Side-chain changes in a minibinder against a Paenibacillaceae helix-turn-helix domain

The chemical problem at this site was to cover aliphatic and aromatic side chains on the target's helices while accommodating the charged groups among them. The target was a helix-turn-helix conjugative transposon-like domain-containing protein from Paenibacillaceae, possibly a single domain of it, and the binder had 93 residues. All structures and binding outcomes were computed, and no affinity was measured.

Target sequence: MEEKEPRKNEDAYNLEQLSIKAREGDKRSMELILQFFEEDIKNLARYIRTSKEDAEQTLKLKLIEYIINEK

Starting binder: SAEEAIELIEEAEEEALEELEEILEEAEGYPEETQREVRRLYESYKLIVKLISNFHKKVAEKTSRHRPLIRQFIRTARRIAEEFEEEAEAIMN

Computed backbone of the complex, before any changes:
Amino acid sequence: MEEKEPRKNEDAYNLEQLSIKAREGDKRSMELILQFFEEDIKNLARYIRTSKEDAEQTLKLKLIEYIINEK
Amino acid sequence: SAEEAIELIEEAEEEALEELEEILEEAEGYPEETQREVRRLYESYKLIVKLISNFHKKVAEKTSRHRPLIRQFIRTARRIAEEFEEEAEAIMN
């Protein structure tokens, strides 16, 4: 099966649940959230004038931090 | 509806971005190096607000619990702005 593009929609089904599990410390859930936002992070990182890797890592860490600490 | 929730999230995003800009303007009375450093921080926080807004808009497409979701985004956006303000003040002071 090659439905790679619908993957973003499948992850959207689970984003709320993934966030709950990530707040409980589940690393797989955190990884799936990061995968779901990978393209968004790459697109936004273009606007940060540092190395691509540093910009992407900063956005990833902040996404995790804010999602995990939401009430 | 999900579309109404997305519009409200986008409105809250705009308000948060305006708050970041107001904090950035506080640096205008400082040396050029300070202004540049605060602006660099501002650009990063602006992108963070946009990323978090995108997260909540995508959740809104799949949940019927829109009010808690919108309140959650507003609270998080305020925290982002507060953290930018704290870092900016540390640079300016």
């Amino acid at each position: 099966m090659e439905e790679k593009e619908p993957r973003k929609n499948e992850d959207a089904y689970n984003l709320e649940q993934l966030s709950i599990k990530a707040r409980e410390g589940d690393k797989r859930s955190m990884e799936l959230i990061l995968q779901f936002f990978e393209e968004d992070i790459k697109n936004l990182a273009r606007y940060i004038r540092t190395s691509k890797e540093d910009a992407e890592q900063t956005l990833k860490l902040k996404l995790i931090e804010y999602i995990i600490n939401e009430k | 509806s999900a579309e109404e929730a997305i519009e409200l999230i986008e409105e809250a995003e705009e308000e948060a971005l305006e708050e970041l800009e107001e904090i950035l303007e506080e640096a205008e009375g400082y040396p050029e190096e300070t202004q540049r450093e605060v602006r660099r921080l501002y650009e990063s926080y602006k992108l963070i607000v946009k990323l978090i807004s995108n997260f909540h808009k995508k959740v809104a497409e799949k949940t019927s619990r829109h009010r808690p979701l919108i309140r959650q985004f507003i609270r998080t956006a305020r925290r982002i702005a507060e953290e930018f303000e704290e870092e900016a003040e540390a640079i300016m002071n």

Each variant was made from, and compared with, the working design, meaning the best so far. Residues belong to the binder unless marked as the target's.

1. I48→Y + K58→I + V59→K + E83→F greatly reduced predicted binding and gave no reliable docking. On helix 2, I48 had touched target K62 and Y66, K58 had paired with target D40, and V59 had covered target L15 and E16. On helix 3, E83 had hydrogen-bonded to target Y66. No single change could be blamed.

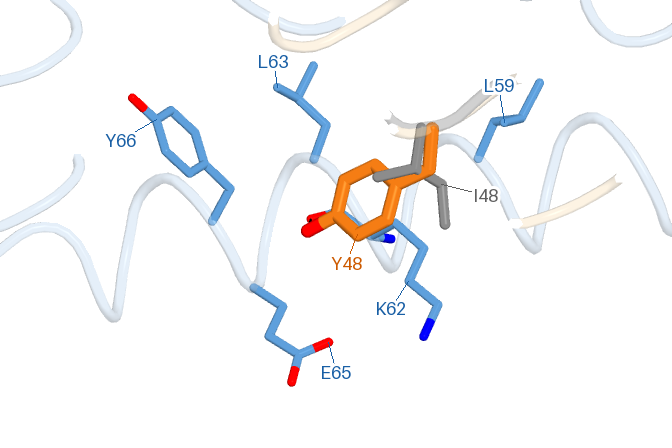
I48→Y near target K62 and Y66, with the old side chain gray, the new one orange and target residues blue. The close-ups each come from a single predicted structure, whose polar contacts are dashed; the text follows the consensus of the predictions, so the two can differ.

2. R40→E + E43→A + N54→L + T63→S improved predicted binding and became the working design. On helix 2, leucine rested against target F37 and D40, which N54 had only grazed, while positions 40 and 43 made no lasting contact. In the following loop, S63 gained a hydrogen bond to target E16. Covering the aromatic ring and adding this bond may both have helped.

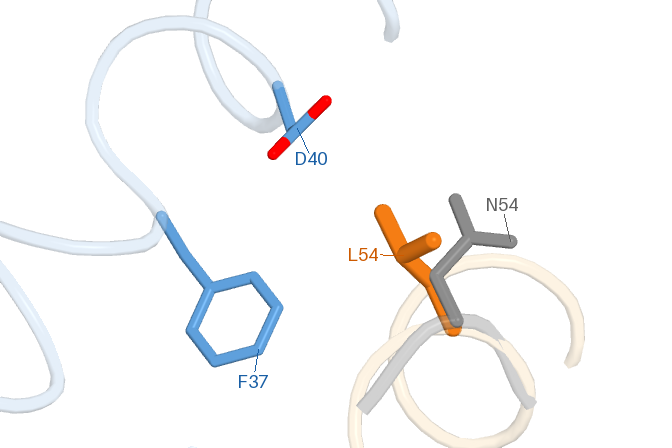
N54→L beside target F37 and D40.

3. L51→Q + F55→Q + R65→H + Q72→N ranked far lower, and the complex could not be modelled with confidence. L51 and F55, on helix 2, had filled a hydrophobic patch including target F37, I41, L44, L59, L63 and I67. Burying polar amides there was probably costly, although the changes near target E16 (position 65) and E70 (position 72) could have contributed.

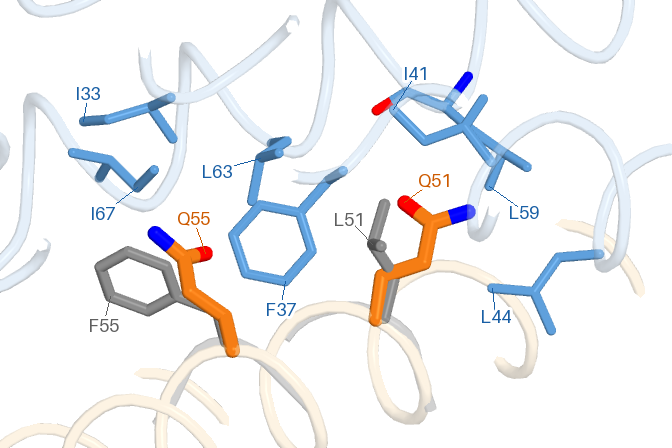
L51→Q and F55→Q, laid onto the earlier design's pose, near target F37, I41, L63 and I67.

4. L51→F + F55→Y + R75→W + E83→M was predicted to impair binding severely. The binder shifted, and F51 reached target F37 but lost target L44 and L59. Y55 hydrogen-bonded to target S19, whereas helix 3 gave up the bonds from R75 to the target K71 backbone and from E83 to target K62 and Y66. The H56 bond to target E70 also disappeared. The ring at 51 may have fitted poorly in the leucine's place.

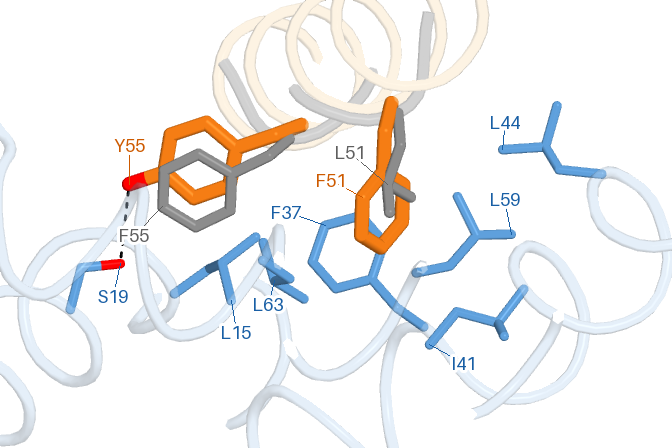
L51→F and F55→Y among target S19, F37, L44 and L59.

5. With L54→I + E83→Y, predicted binding fell sharply and no dependable arrangement emerged. Isoleucine branches closer to the backbone than leucine and may have suited target F37 less well. Tyrosine could not replace the salt bridge from E83 to target K62. Either change could have been responsible.

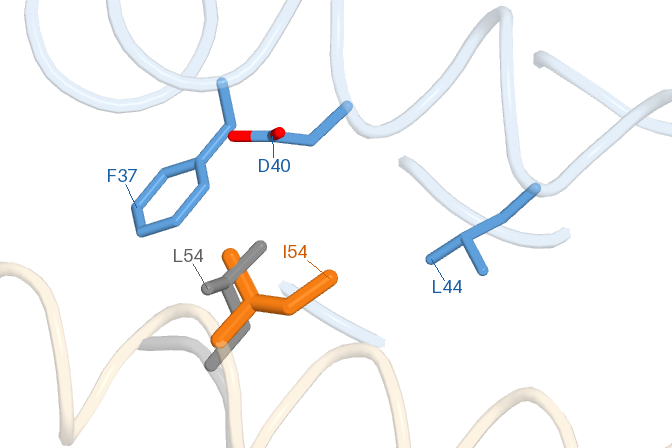
L54→I near target F37, D40 and L44.

6. I48→M alone was predicted to bind much more weakly. Methionine kept the contact with target K62 but not with target Y66, which met F55 and H56 instead. H56 lost its bond to target E70, and L51 and I52 lost hydrophobic contacts. The compact, rigid isoleucine seemed to hold helix 2 in place better than a flexible chain.

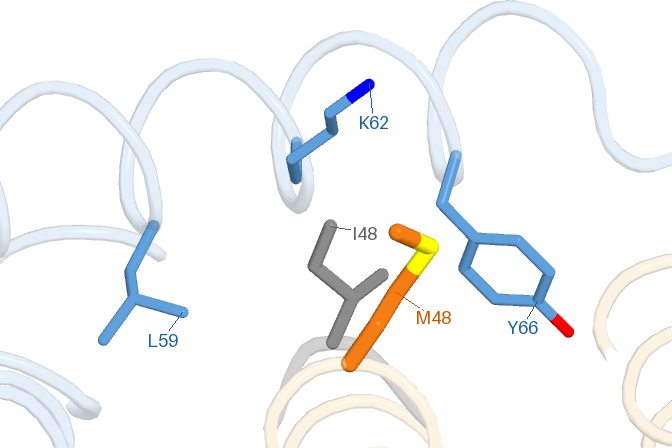
I48→M near target L59, K62 and Y66.

7. E87→T left predicted binding essentially unchanged and was not kept. Neither side chain at this helix 3 position engaged the target consistently, which probably explained the tolerance.

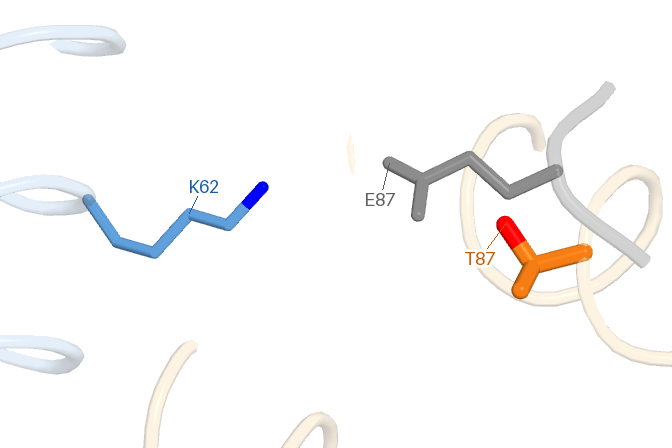
E87→T and target K62.

8. R75→V + I80→R ranked far lower, with no trustworthy placement of the binder. Valine could not reproduce the hydrogen bond from R75 to the target K71 backbone. Arginine replaced the nonpolar helix 3 contact with target Y66 and may have put positive charge too near target K62.

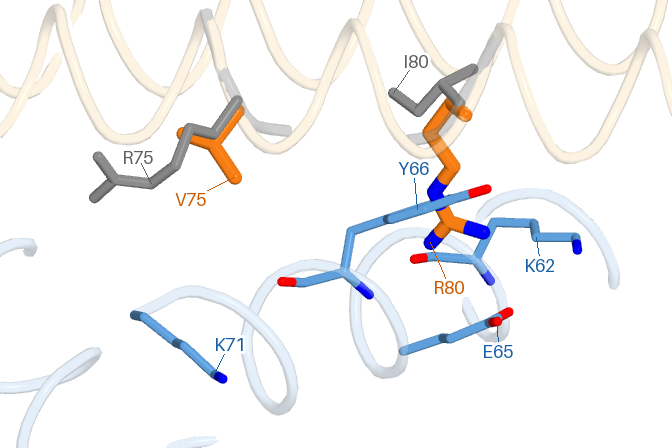
R75→V and I80→R, laid onto the earlier design's pose, near target K62, Y66 and K71.

9. F55→Y alone was predicted to bind more tightly and was carried forward. The ring stayed against target F37 and I67 and reached target L15 and L63, while the new hydroxyl hydrogen-bonded to target S19 and R23. Tyrosine apparently suited this boundary between nonpolar and polar surface, so the loss in variant 4 more likely arose from its accompanying changes.

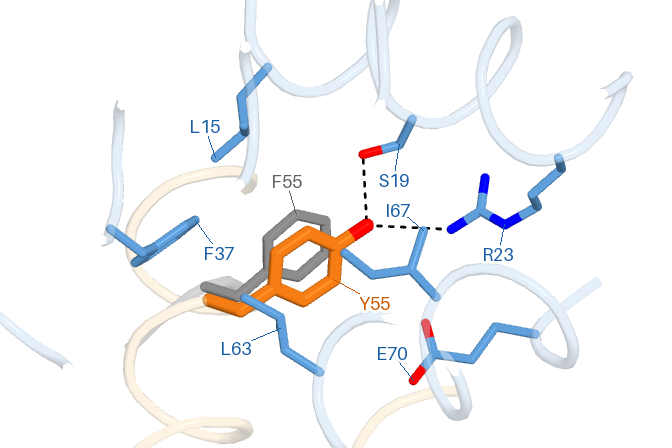
F55→Y among target S19, R23, F37 and I67.

10. A43→P + V59→D + Q72→M + E83→D strongly reduced predicted binding. D59 scarcely reached target L15 and brought an acid to where valine had touched target E16. The shorter D83 kept the bond to target Y66 but lost the salt bridge to target K62. M72 still met target E70, and P43 only brushed target I48. The aspartates were plausible causes, though neither was tested alone.

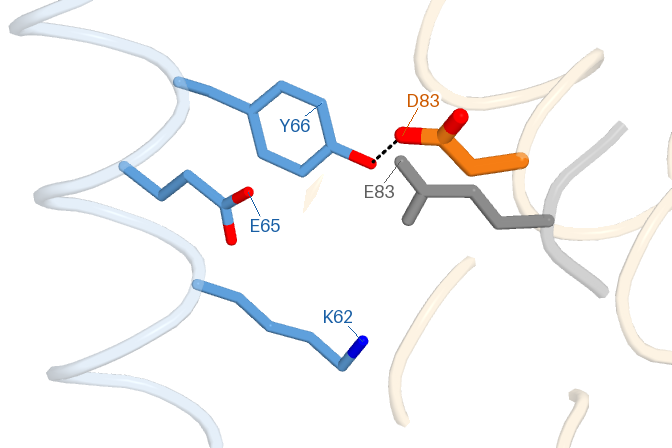
E83→D near target K62, E65 and Y66.

11. S44→T + L47→P greatly improved predicted binding, giving the next working design. On helix 2, threonine settled against target I48, which serine had hardly reached, perhaps through its extra methyl group. Proline retained the leucine's contacts with target L44 and I48 but lost target Y47. Proline usually disturbs helices, and these modest contact differences did not explain so large a gain.

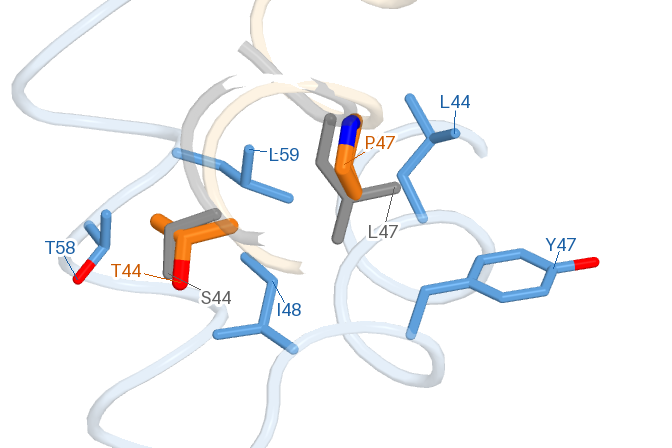
S44→T and L47→P near target L44, Y47 and I48.

12. I80→L was predicted to impair binding. Leucine lost the contact with target Y66 and only skimmed target K62. Target Y66 met Y55 and H56 instead, and both H56 and T76 lost their bonds to target E70. The resemblance to variant 6 suggested that isoleucine's shape at both 48 and 80 helped to position this target tyrosine.

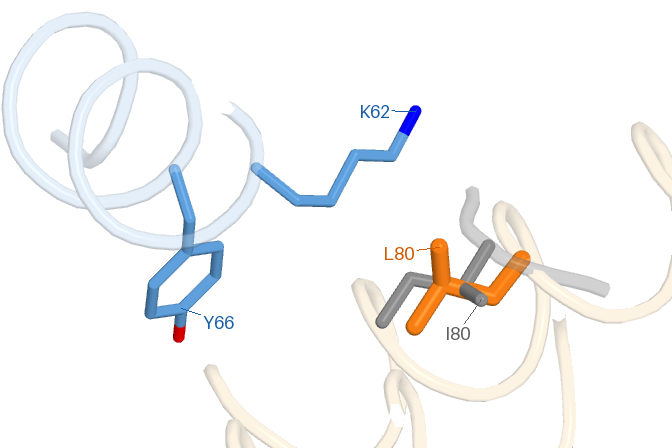
I80→L near target K62 and Y66.

13. Predicted binding was much reduced by Y45→W + P47→L + Q72→E + E83→Q. On helix 2, W45 made fuller contact with target K62, and L47 touched the same residues as proline. However, E72 placed an acid beside target E70, and Q83 lost the bonds to target K62 and Y66. The bonds from H56 to target E70 and from R65 to target E16 also vanished. Poorer charge matching probably contributed.

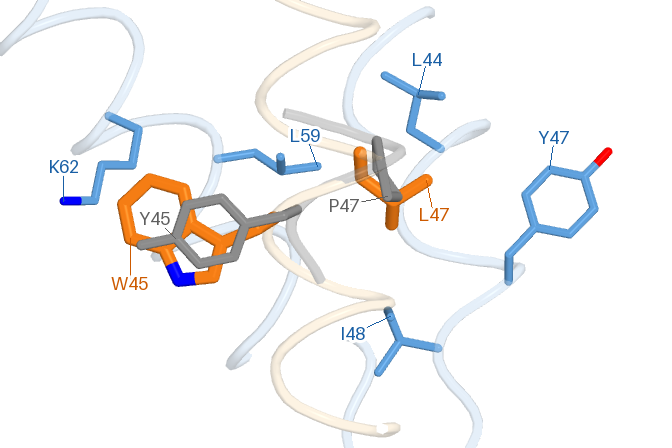
Y45→W and P47→L near target L44, I48 and K62.

14. K58→R made no appreciable difference to predicted binding and was not adopted. Arginine lay against target F36 and F37 as lysine had, suggesting that either long side chain could cover these rings. The R65 salt bridge to target E16 was lost without evident cost.

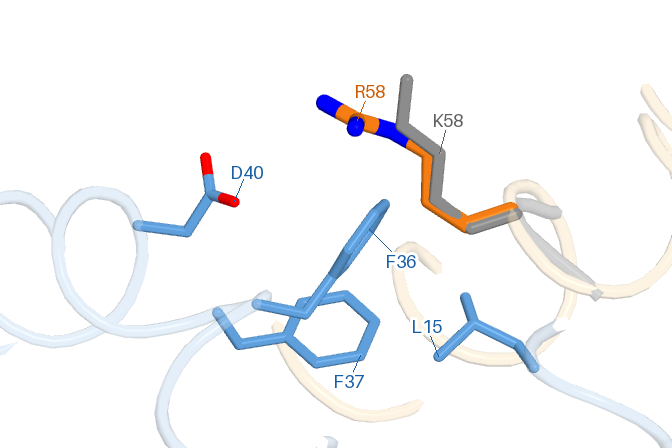
K58→R beside target F36 and F37.

15. R39→E + K58→R ranked about level with the working design, which was retained. R58 again covered target F36 and F37. On helix 2, position 39 went from no steady contact to grazing target R49, and A43 now touched that residue, but the opposite charges formed no salt bridge.

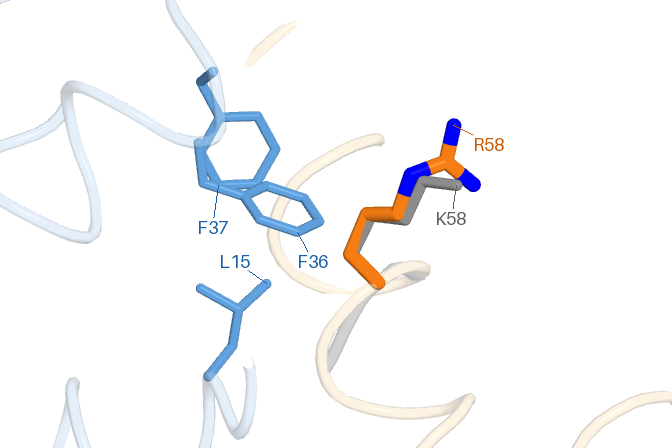
K58→R near target L15, F36 and F37.

16. P47→A + L54→K + Y55→H + E83→K was predicted to bind far more weakly. K54 gained a salt bridge to target D40, and H55 kept the bond to target S19. Yet A47 lost target I48, positions 51 and 55 both lost target L63, and K83 lost the bonds to target K62 and Y66. New polar contacts apparently did not offset the lost packing and the charge reversal at 83.

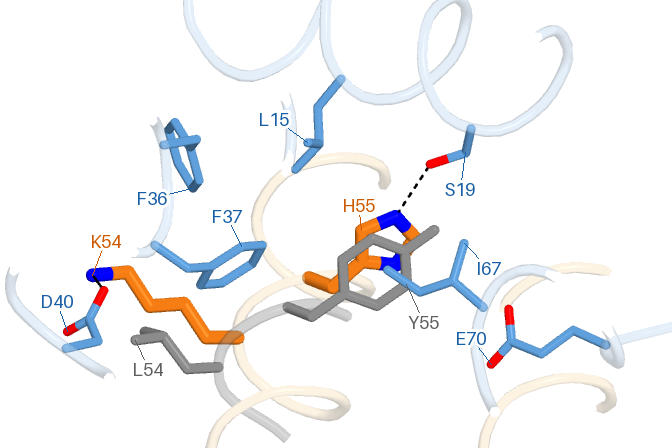
L54→K and Y55→H near target S19, F37 and D40.

17. After R39→E + E87→K, predicted binding was about the same, and neither change was kept. E39 again only brushed target R49. K87, at a previously unengaged position, brought like charge near target K62, a repulsion that may have mattered little at the interface's edge.

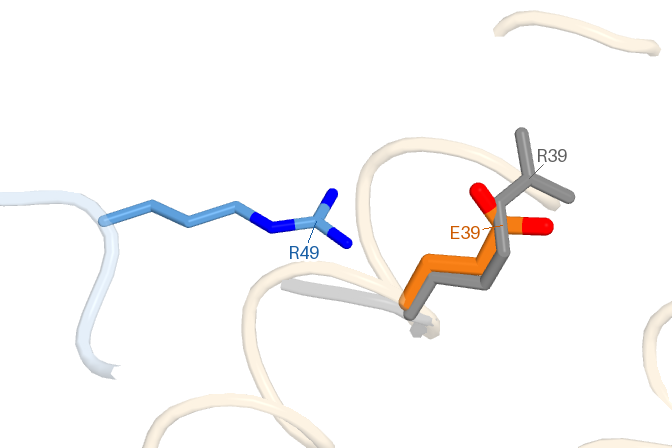
R39→E near target R49.

18. Y55→I + E83→D ranked lower. Isoleucine still touched target F37 and L63 but lost target I67 and had no hydroxyl for target S19. As in variant 10, D83 bonded to target Y66 without pairing with target K62. Both shorter side chains seemed to sacrifice useful reach.

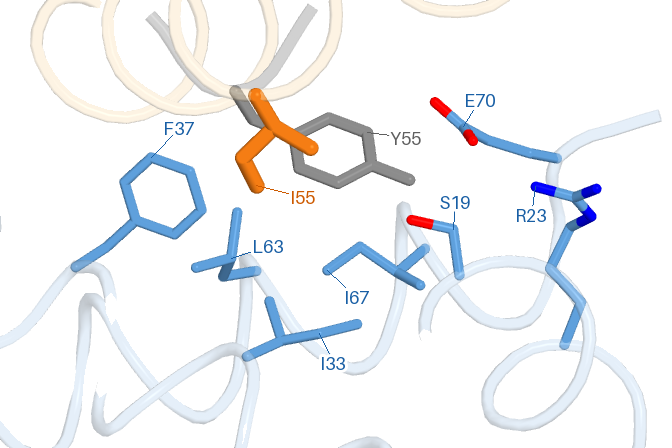
Y55→I among target S19, F37, L63 and I67.

The best design was variant 11, which ranked far above the start and had a confidently predicted interface. It carried R40→E + E43→A + S44→T + L47→P + N54→L + F55→Y + T63→S.

Final binder: SAEEAIELIEEAEEEALEELEEILEEAEGYPEETQREVRELYATYKPIVKLISLYHKKVAEKSSRHRPLIRQFIRTARRIAEEFEEEAEAIMN

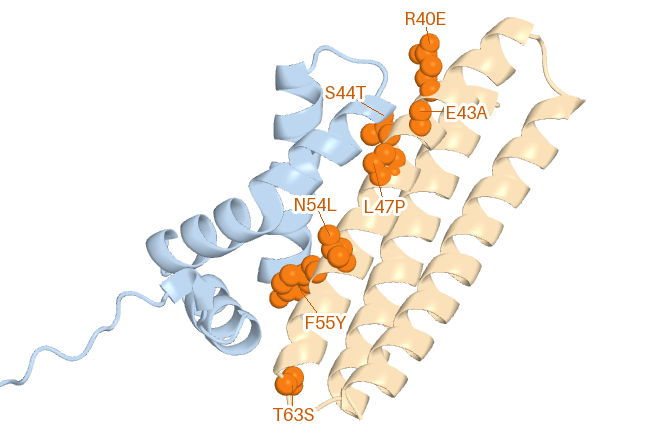
The final complex, with the target pale blue, the binder pale orange and side chains differing from the start as orange spheres.

The predictions favored a hydrophobic face on helix 2, with L51, I52 and L54 against the target patch formed by F37, I41, L44, L59 and L63. Tyrosine at 55 covered the same patch while bonding to target S19. T44 and P47 were favored as a pair near target L44 and I48, and lysine or arginine served at 58. Isoleucine at 48 and 80, near target K62 and Y66, was preferred even to similar nonpolar residues.

Around this core, the favored design bonded H56 and T76 to target E70, S63 to target E16, and E83 to target K62 and Y66. Every variant that replaced L51 or E83 ranked lower, though always with other changes present. The predictions thus argued against polar or bulkier residues at 51, loss of glutamate's length or charge at 83, and new acids facing target E16 or E70, while changes at the peripheral positions 39 and 87 offered little.